Side-chain replacements in an antibody against an S4 domain protein

The target was an RNA-binding S4 domain-containing protein from the FCB group of bacteria: MMRLDLYLKRCCLTKQRSEAKRACDNGIVEVDGQTAKAGRPVKVGQRLSISFLDQYLEVEITGLPMRNVSKTDARTYYEILRDDEREATDF

The starting binder was an antibody Fv: VH: EVQLVESGGGVVQPGGSLRLSCVASGFTSNIQKTNWVRQAPGKGLEWVAFVRELLDKKYYAESVRGRFTISRDDSKNTVFLQMDSLRPEDTAIYYCAKDSYSFDGGQIPSHMGHWGQGTLVTVSS VL: QSALTQPASVSGSPGQSITISCTGTTSDVGKLKYISWYQQHPGKAPKAIIFDVSYRPSGISNRFSGSKFGNTASLTISGLQAEDEADYYCAAYAKKSRYLFGGGTKVTVL

Predicted starting complex, target first:
């Protein structure tokens, strides 16, 4: 079990934990289809989605990094389920 | 602090090939796009291509589709632009640029917040 | 022709305000909701000065502001200074994940 904001940071899905917190506060992060706060505990098998302006990313959590890891190693802790383009010019 | 350094420019004849490199340092996120943007002498900026780093999705301007290939080597934090079938109109300074995201604007907008200093490609006989 | 149309040049005297327009001219650009602006001094790489129509990156003077009305985005430079003399480009995300620059505007400080 790990806080969502720490997971996002350690998996290099955000640069810093404060960015992960702001993303959660802005309602663009969901866990298992539900908008999630930065302190939400996450576990292996859950689905995480991030709604960037020009990209929708959905991953399945496959591991929890118990320390900081490299950008390359971070990618081993999730499986990408979706990585869709969003049309910025139609917003 | 982030840094982008382009290399691989030079002089080639029409029909020739060159491979450009963009070495990145100081970036700590996998949610980025690396762009190539070119500028012909005395002309404006022209977007060429980008790659999304996470799933290696690649996008090209029509003017280069089929001739240029963008690729990356994560172990060296390097993005490449392979340029084949070069034409005189490909003569330009080629910039590498990475998107920045900001959470201060409400949404997570993407813009080219980091630029290298460019590498010159000259295609002439 | 660029899908984003800018005037070729704009000039002003020190202390004045100037505005650079950027008009979408094809369906590929659509709405200009996510327009950005880049400043380029001679011999230098471009630098982002405005994104998401009106937001400034950290370190950009508040003399630079952006706005949009209809299919035209605008960059305004208030309190014009000699260092503002440069080329300015608007850019937009286009359909099919393409990125487009305007033709550029040379700003001259008289």

The site combined a hydrophobic patch on the target (L13, F52, L53, L57) with a basic side (K15, R22, K71, R75) and an acidic stretch (D54, D83, E85). All three heavy-chain CDR loops reached it, along with light-chain CDR1 and CDR3. Residues are numbered sequentially along each chain.

Nothing here was measured, and all structures and binding effects came from computation. Each candidate was built on, and compared with, the best design up to that point, called the parent.

The first candidate, heavy-chain N30E/R52S/Y59K, was a poorer predicted binder. In the parent, heavy-chain N30 had hydrogen bonded to the backbone of target C12 and K71, heavy-chain R52 to target D54 and Q55, and heavy-chain Y59 to target E85. The candidate could not be placed reliably, so which of these bonds mattered remained unknown.

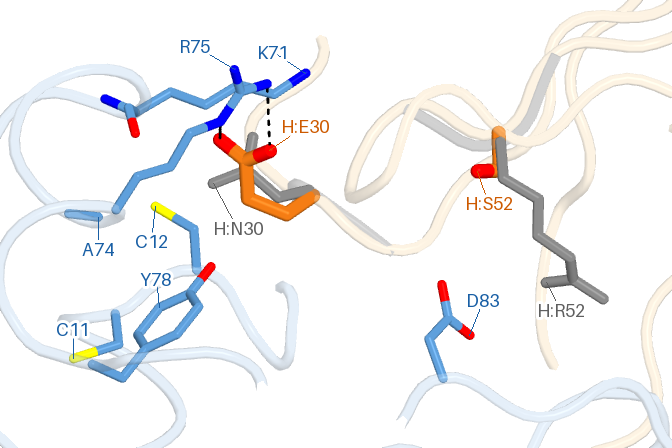
Heavy-chain N30E/R52S with target C12, K71, R75 and D83, showing old side chains in gray, new ones in orange and target residues in blue. Here and below, any dashes link polar atoms that lie close in one sampled model; the text goes by what most predictions agree on, which may be fewer bonds.

Heavy-chain S29Y/Q107V was predicted to be harmless. In CDR1, the serine had touched target K15 and made a backbone hydrogen bond to target K71. The tyrosine lost that bond but spread across target C12, T14 and K15, while the CDR3 valine sat closer to target L53 than the glutamine had. These changes may have cancelled out, and the parent stayed.

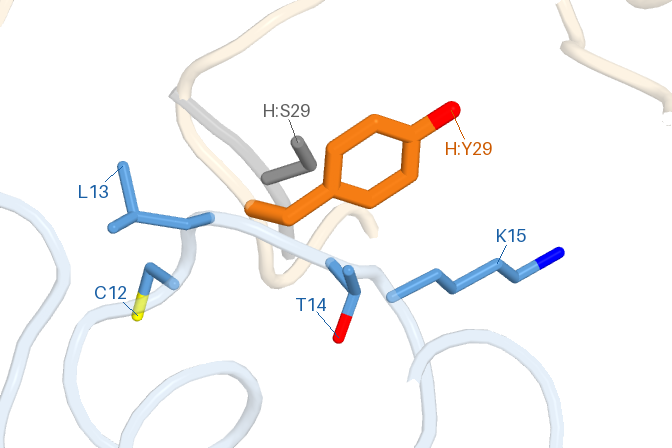
Heavy-chain S29Y beside target C12, L13, T14 and K15.

Heavy-chain I31Y with light-chain Y34W was predicted to impair binding. The isoleucine had rested against target L13 and F52, whereas the tyrosine left L13 for the polar target Q55, perhaps fitting the hydrophobic patch less well. The light-chain tryptophan kept target L53 but exchanged F91 for A88. Heavy-chain L54 also lost touch with target R75 and Y78.

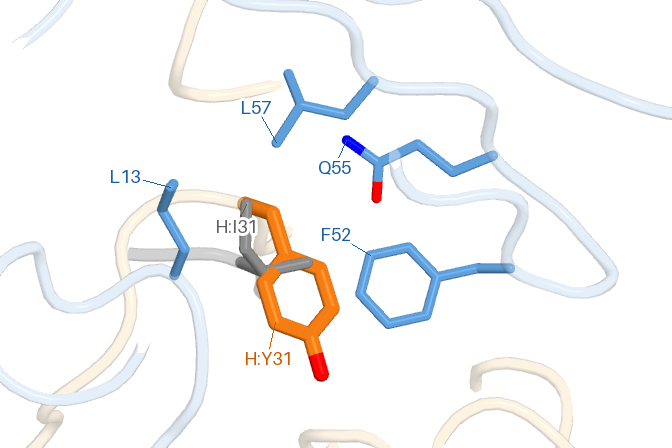
Heavy-chain I31Y among target L13, F52, Q55 and L57.

With heavy-chain L54N/S110V and light-chain Y93H, the modelled interaction got much weaker, and no dependable structure emerged. Heavy-chain L54, in CDR2, had nestled among target L57, R75, Y78 and I80, largely nonpolar surroundings that would probably suit an amide poorly. Light-chain Y93 had hydrogen bonded to target D54, so its replacement may have contributed too. Heavy-chain S110 had made no lasting contact.

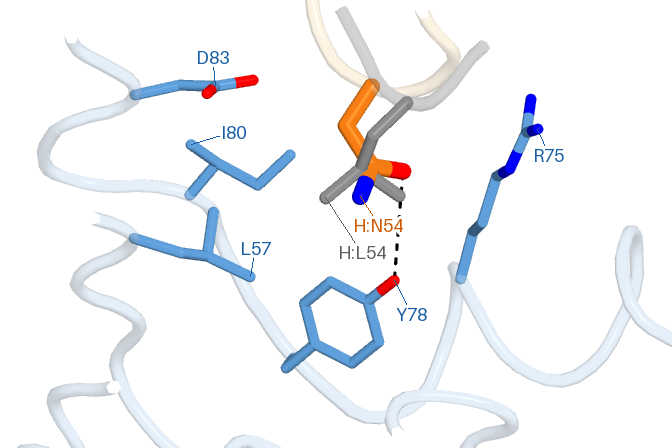
Heavy-chain L54N with target L57, R75, Y78 and I80.

Heavy-chain E53D/G106Y with light-chain S97T left predicted binding about the same and was not kept. The shorter aspartate lost the glutamate's salt bridge to target K71 and only grazed target R75. The new tyrosine found no partner, and the threonine touched target E85 without the serine's hydrogen bond. A new backbone bond between heavy-chain S110 and target D54 may have offset these losses.

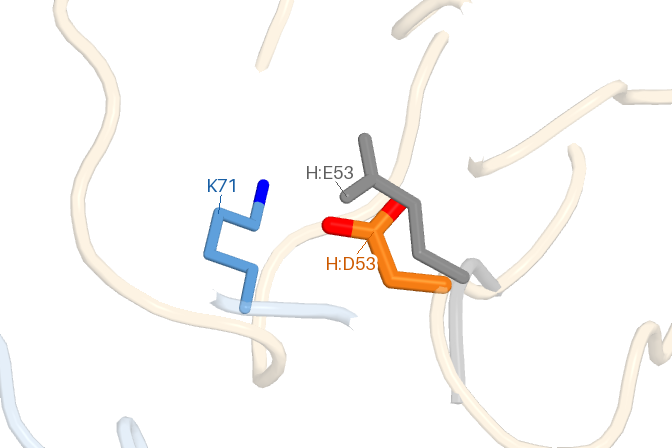
Heavy-chain E53D next to target K71.

Heavy-chain G105S/Q107V with light-chain K95R was a better predicted binder and became the parent. The contacts did not explain why. Neither new heavy-chain residue held the target steadily, and the arginine, like the lysine before it, only skimmed the target's tail near E87.

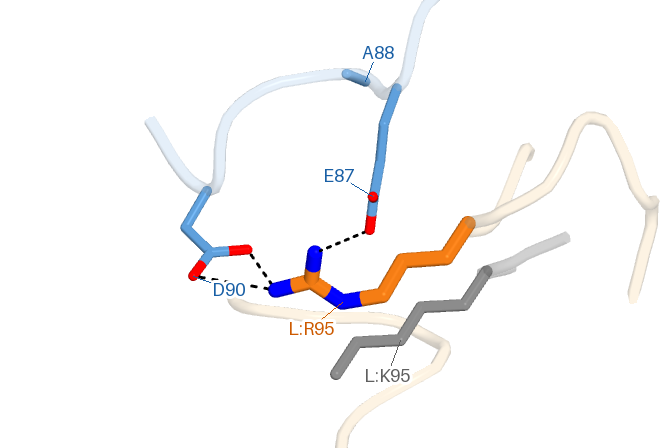
Light-chain K95R near target E87, A88 and D90, with the old binder laid onto the new pose.

Heavy-chain E53G/K57L/D104E was predicted to destabilize the complex greatly, and its position on the target was uncertain. In the parent, heavy-chain E53 and D104 had formed salt bridges with target K71 and R22, and heavy-chain K57 had bonded to the backbone of target D83. Glycine and leucine offered no polar side chain for those partners, and glutamate kept the charge but changed the reach. Disturbing these contacts together was plausibly too much.

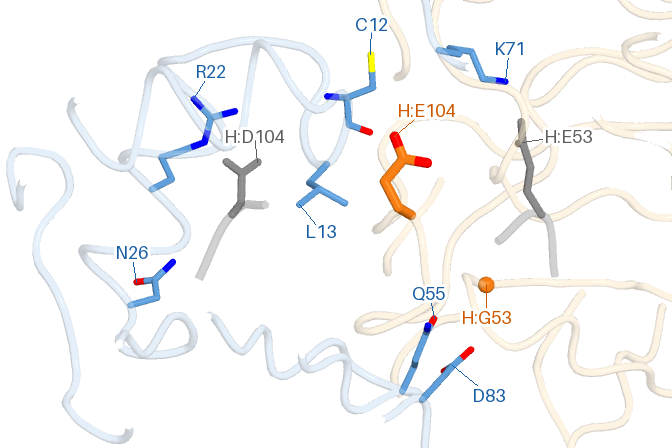
Heavy-chain D104E and E53G, laid onto the parent's pose, with target R22, N26, Q55 and K71.

The modelled interaction got weaker with heavy-chain E53D/F103I and light-chain S97P. The aspartate again lost the bridge to target K71, and the proline made a new contact with target D54. In heavy-chain CDR3, phenylalanine had lain against the helix carrying target E19 and A23, but isoleucine only brushed target R22, and neighboring heavy-chain D104 lost its salt bridge there. Since E53D had been tolerated in other company, the missing ring was a reasonable suspect.

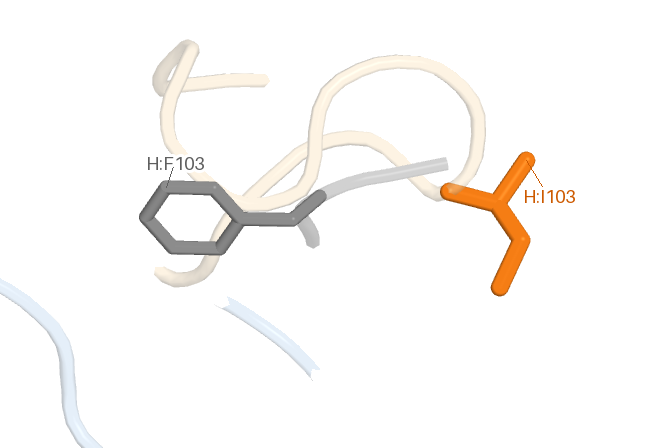
Heavy-chain F103I, with the old binder laid onto the new pose and no target residue close enough to draw.

Heavy-chain K33G with light-chain K31R/Y34G gave a far poorer predicted binder, with no trustworthy placement. Heavy-chain K33 had formed a salt bridge with target D54, light-chain Y34 had covered target L53 and A88, and light-chain K31 had touched target F91. The glycines removed both a charge pair and a broad nonpolar contact, either of which could have accounted for the decline.

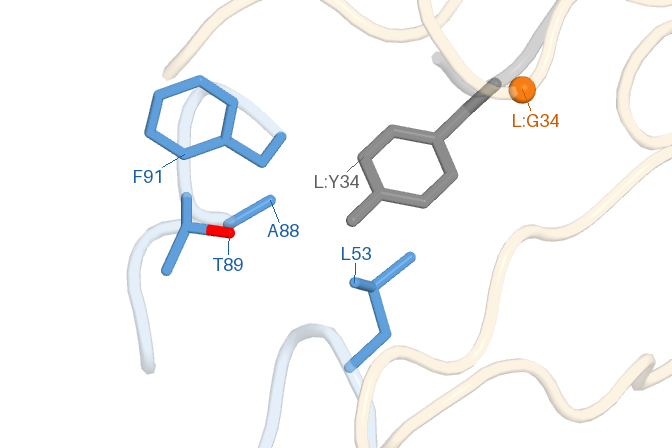
Light-chain Y34G, laid onto the parent's pose, with target L53, A88, T89 and F91.

Heavy-chain S29E/I31F with light-chain K33Y was predicted to be harmful. The glutamate kept the serine's backbone bond to target K71 and touched target K15, but it also came near target E19, where like charges may have repelled. The phenylalanine reached the same target L13 and F52 as the isoleucine. The light-chain tyrosine added target A88 and T89 to the lysine's contact with F91, evidently without making up the difference.

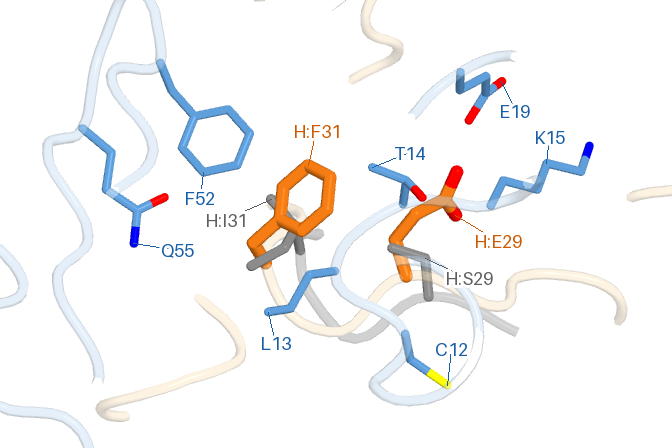
Heavy-chain S29E/I31F with target L13, K15, E19 and F52.

Heavy-chain S29Y/L55T with light-chain K96R was predicted to improve binding, and all three replacements were carried forward. The tyrosine again traded a backbone bond to target K71 for contact with target C12 and K15. In CDR2, leucine had merely leaned on target I80 and D83, whereas threonine offered D83 a hydrogen bond. The previously idle light-chain position gained a backbone bond to target E87, and heavy-chain R52 formed a salt bridge with target E85. As S29Y had been part of a neutral candidate, better pairing with the target's acidic stretch seemed the likelier cause.

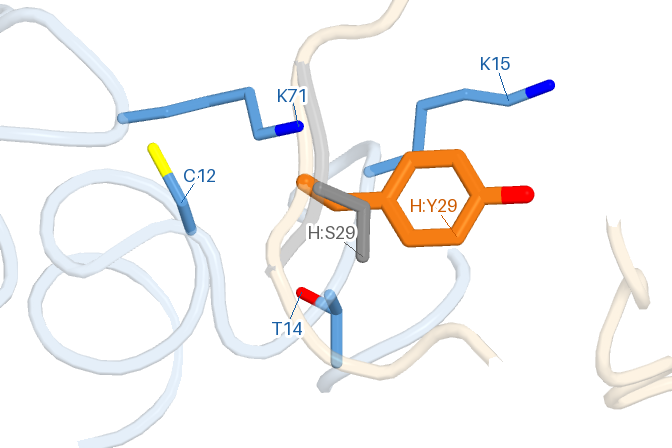
Heavy-chain S29Y with target C12, T14, K15 and K71.

Heavy-chain E53V/G106D with light-chain Y34R was predicted to impair binding severely, and the complex could not be modelled with confidence. Valine could not replace the glutamate's bridge to target K71. Aspartate added charge where glycine had skirted target N26 and I28, and arginine did so where tyrosine had covered target L53 and A88. Those mostly nonpolar surfaces were probably poor homes for charged groups.

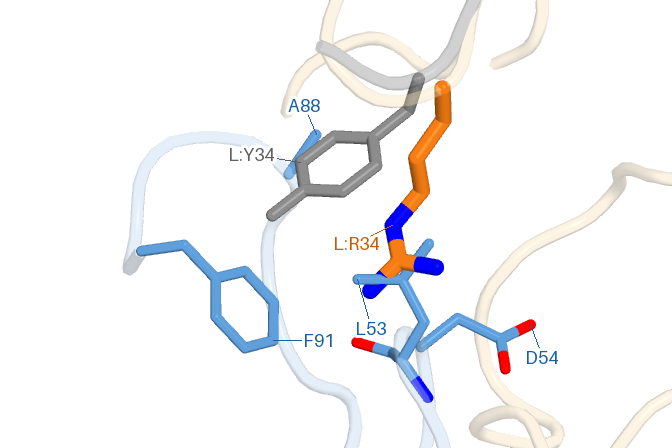
Light-chain Y34R, laid onto the parent's pose, beside target L53, D54, A88 and F91.

Heavy-chain N30M/F103L with light-chain S97D made the modelled interaction far weaker. Methionine preserved the backbone pairing with target C12 but lost the asparagine's bond to target K71. Leucine scarcely reached the helix where phenylalanine had covered target E19, R22 and A23, echoing the earlier isoleucine. On the light chain, a hydrogen bond to target E85 gave way to an acid facing an acid. The last two changes looked the most costly.

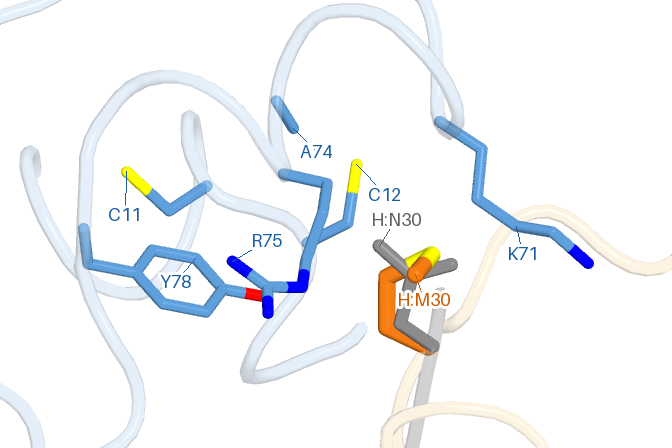
Heavy-chain N30M among target C12, K71, R75 and Y78.

Predicted binding fell sharply with heavy-chain K57Y/Y101M and light-chain R96Y. The heavy-chain tyrosine met target E85 instead of bonding to target D83 as the lysine had. The methionine gave up contact with target F52, and the light-chain tyrosine lost the backbone bond to target E87. Heavy-chain K33 and Y59 also let go of target D54 and E85, suggesting that the hold on the whole acidic stretch had loosened.

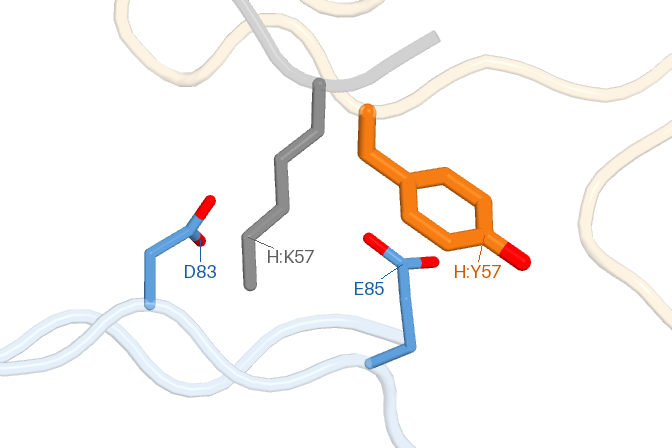
Heavy-chain K57Y with target D83 and E85.

Heavy-chain N30I/P109I was predicted to stabilize the complex and became the next parent. The CDR1 isoleucine kept the backbone pairing with target C12 and lay against target K71 and R75, whose long carbon stems can accommodate a nonpolar neighbor. The asparagine's bond to target K71 disappeared, but heavy-chain F27 made one through its backbone. In CDR3, isoleucine reached target F52, where proline had only grazed target L53. Added nonpolar contact at either position could have explained the gain.

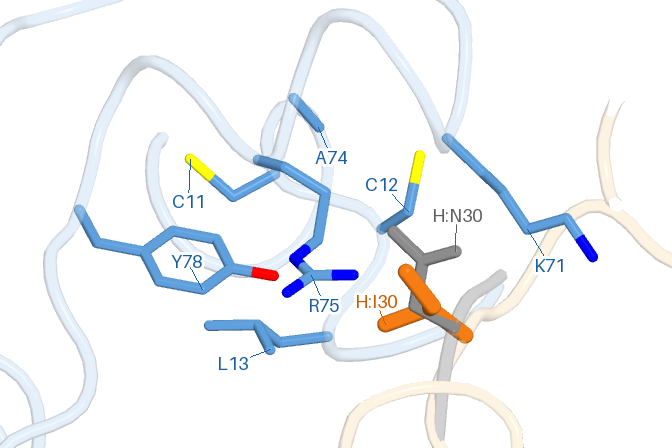
Heavy-chain N30I with target C12, L13, K71 and R75.

Heavy-chain I31L/G106A with light-chain Y93L was predicted to be helpful, and the set was kept. The heavy-chain leucine retained target L13 and F52 and extended to target L57, apparently suiting this patch better than the aromatic rings tried there. Alanine lightly touched target N26, G27, I28 and S51, where glycine had grazed only N26. The light-chain leucine kept the tyrosine's contact with target D54 and added target A88.

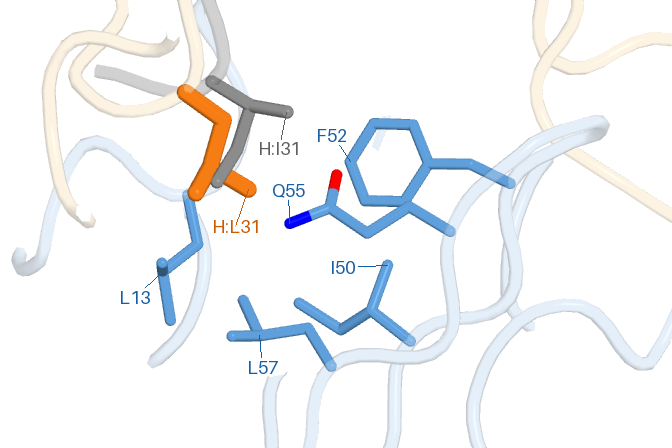
Heavy-chain I31L among target L13, I50, F52 and L57.

Heavy-chain I30N/Y101L made little difference to the modelled interaction, so the parent stood. The restored asparagine regained its bond to the backbone of target K71 while giving up target L13 and R75, and the leucine lost the tyrosine's contact with target F52. This hinted that neither original side chain was essential, and that P109I may have supplied much of the earlier gain.

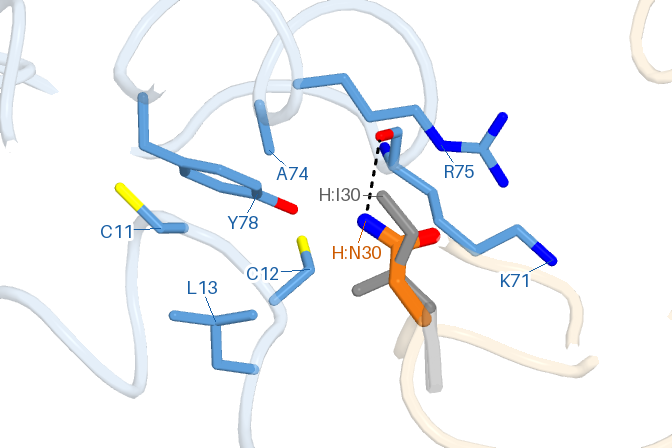
Heavy-chain I30N with target C12, L13, K71 and R75.

Heavy-chain I30V/K33L with light-chain L93I was a much poorer predicted binder. Valine kept most of the isoleucine's contacts, losing target R75. The other two replacements both withdrew from target D54: the heavy-chain leucine could not form the lysine's salt bridge, and the light-chain isoleucine touched only target A88. Leaving that aspartate without its lysine partner was the most plausible cause.

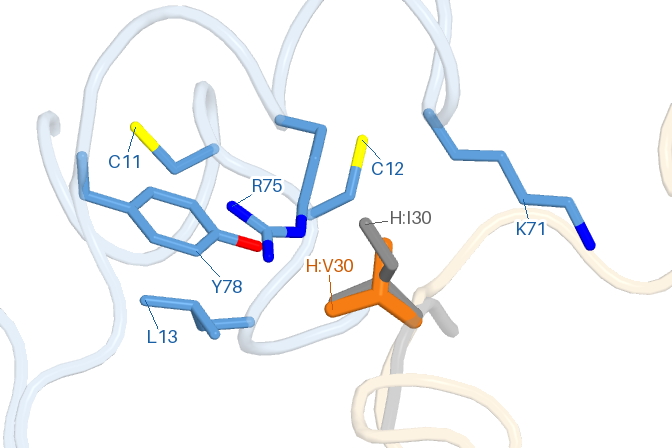
Heavy-chain I30V with target C12, L13, K71 and R75.

The best design carried heavy-chain S29Y/N30I/I31L/L55T/G105S/G106A/Q107V/P109I and light-chain Y93L/K95R/K96R. It was a far better predicted binder than the start, with a confidently modelled interface.

Its sequence was: VH: EVQLVESGGGVVQPGGSLRLSCVASGFTYILQKTNWVRQAPGKGLEWVAFVRELTDKKYYAESVRGRFTISRDDSKNTVFLQMDSLRPEDTAIYYCAKDSYSFDSAVIISHMGHWGQGTLVTVSS VL: QSALTQPASVSGSPGQSITISCTGTTSDVGKLKYISWYQQHPGKAPKAIIFDVSYRPSGISNRFSGSKFGNTASLTISGLQAEDEADYYCAALARRSRYLFGGGTKVTVL

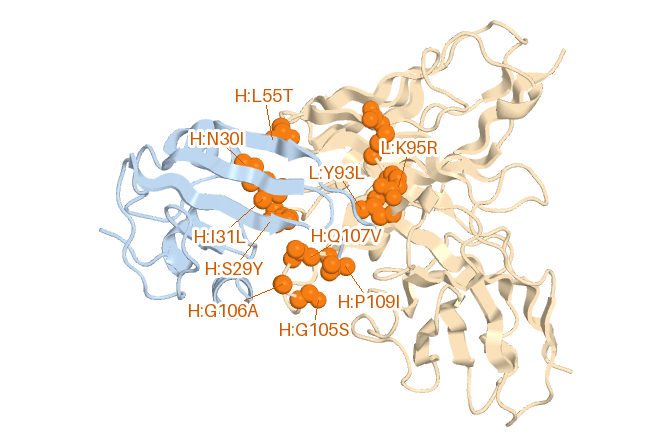
The whole final complex, with the target in pale blue, the binder in pale orange and side chains that differ from the start as orange spheres.

Because replacements came in groups, the lessons for single positions remained inferences. The predictions favored aliphatic side chains around target L13, F52, L53 and L57, supplied by heavy-chain L31 and CDR3 residues 107 to 109. They also favored heavy-chain L54 against target Y78 and I80, and rings at heavy-chain F103, on the helix around target A23, and light-chain Y34, over target L53. Heavy-chain position 30 accepted isoleucine or asparagine, both pairing with the backbone of target C12.

Around that core, the predictions favored complementary polar groups: heavy-chain K33 and R52 for target D54, heavy-chain T55 and K57 for target D83, heavy-chain Y59 for target E85, and acids at heavy-chain 53 and 104 facing target K71 and R22. They argued against aromatic rings at heavy-chain 31, aliphatic substitutes for heavy-chain F103, replacing light-chain Y34, and new acids near target E19 or E85. Every candidate that removed the charge at heavy-chain 33, 53 or 57 was a far poorer predicted binder.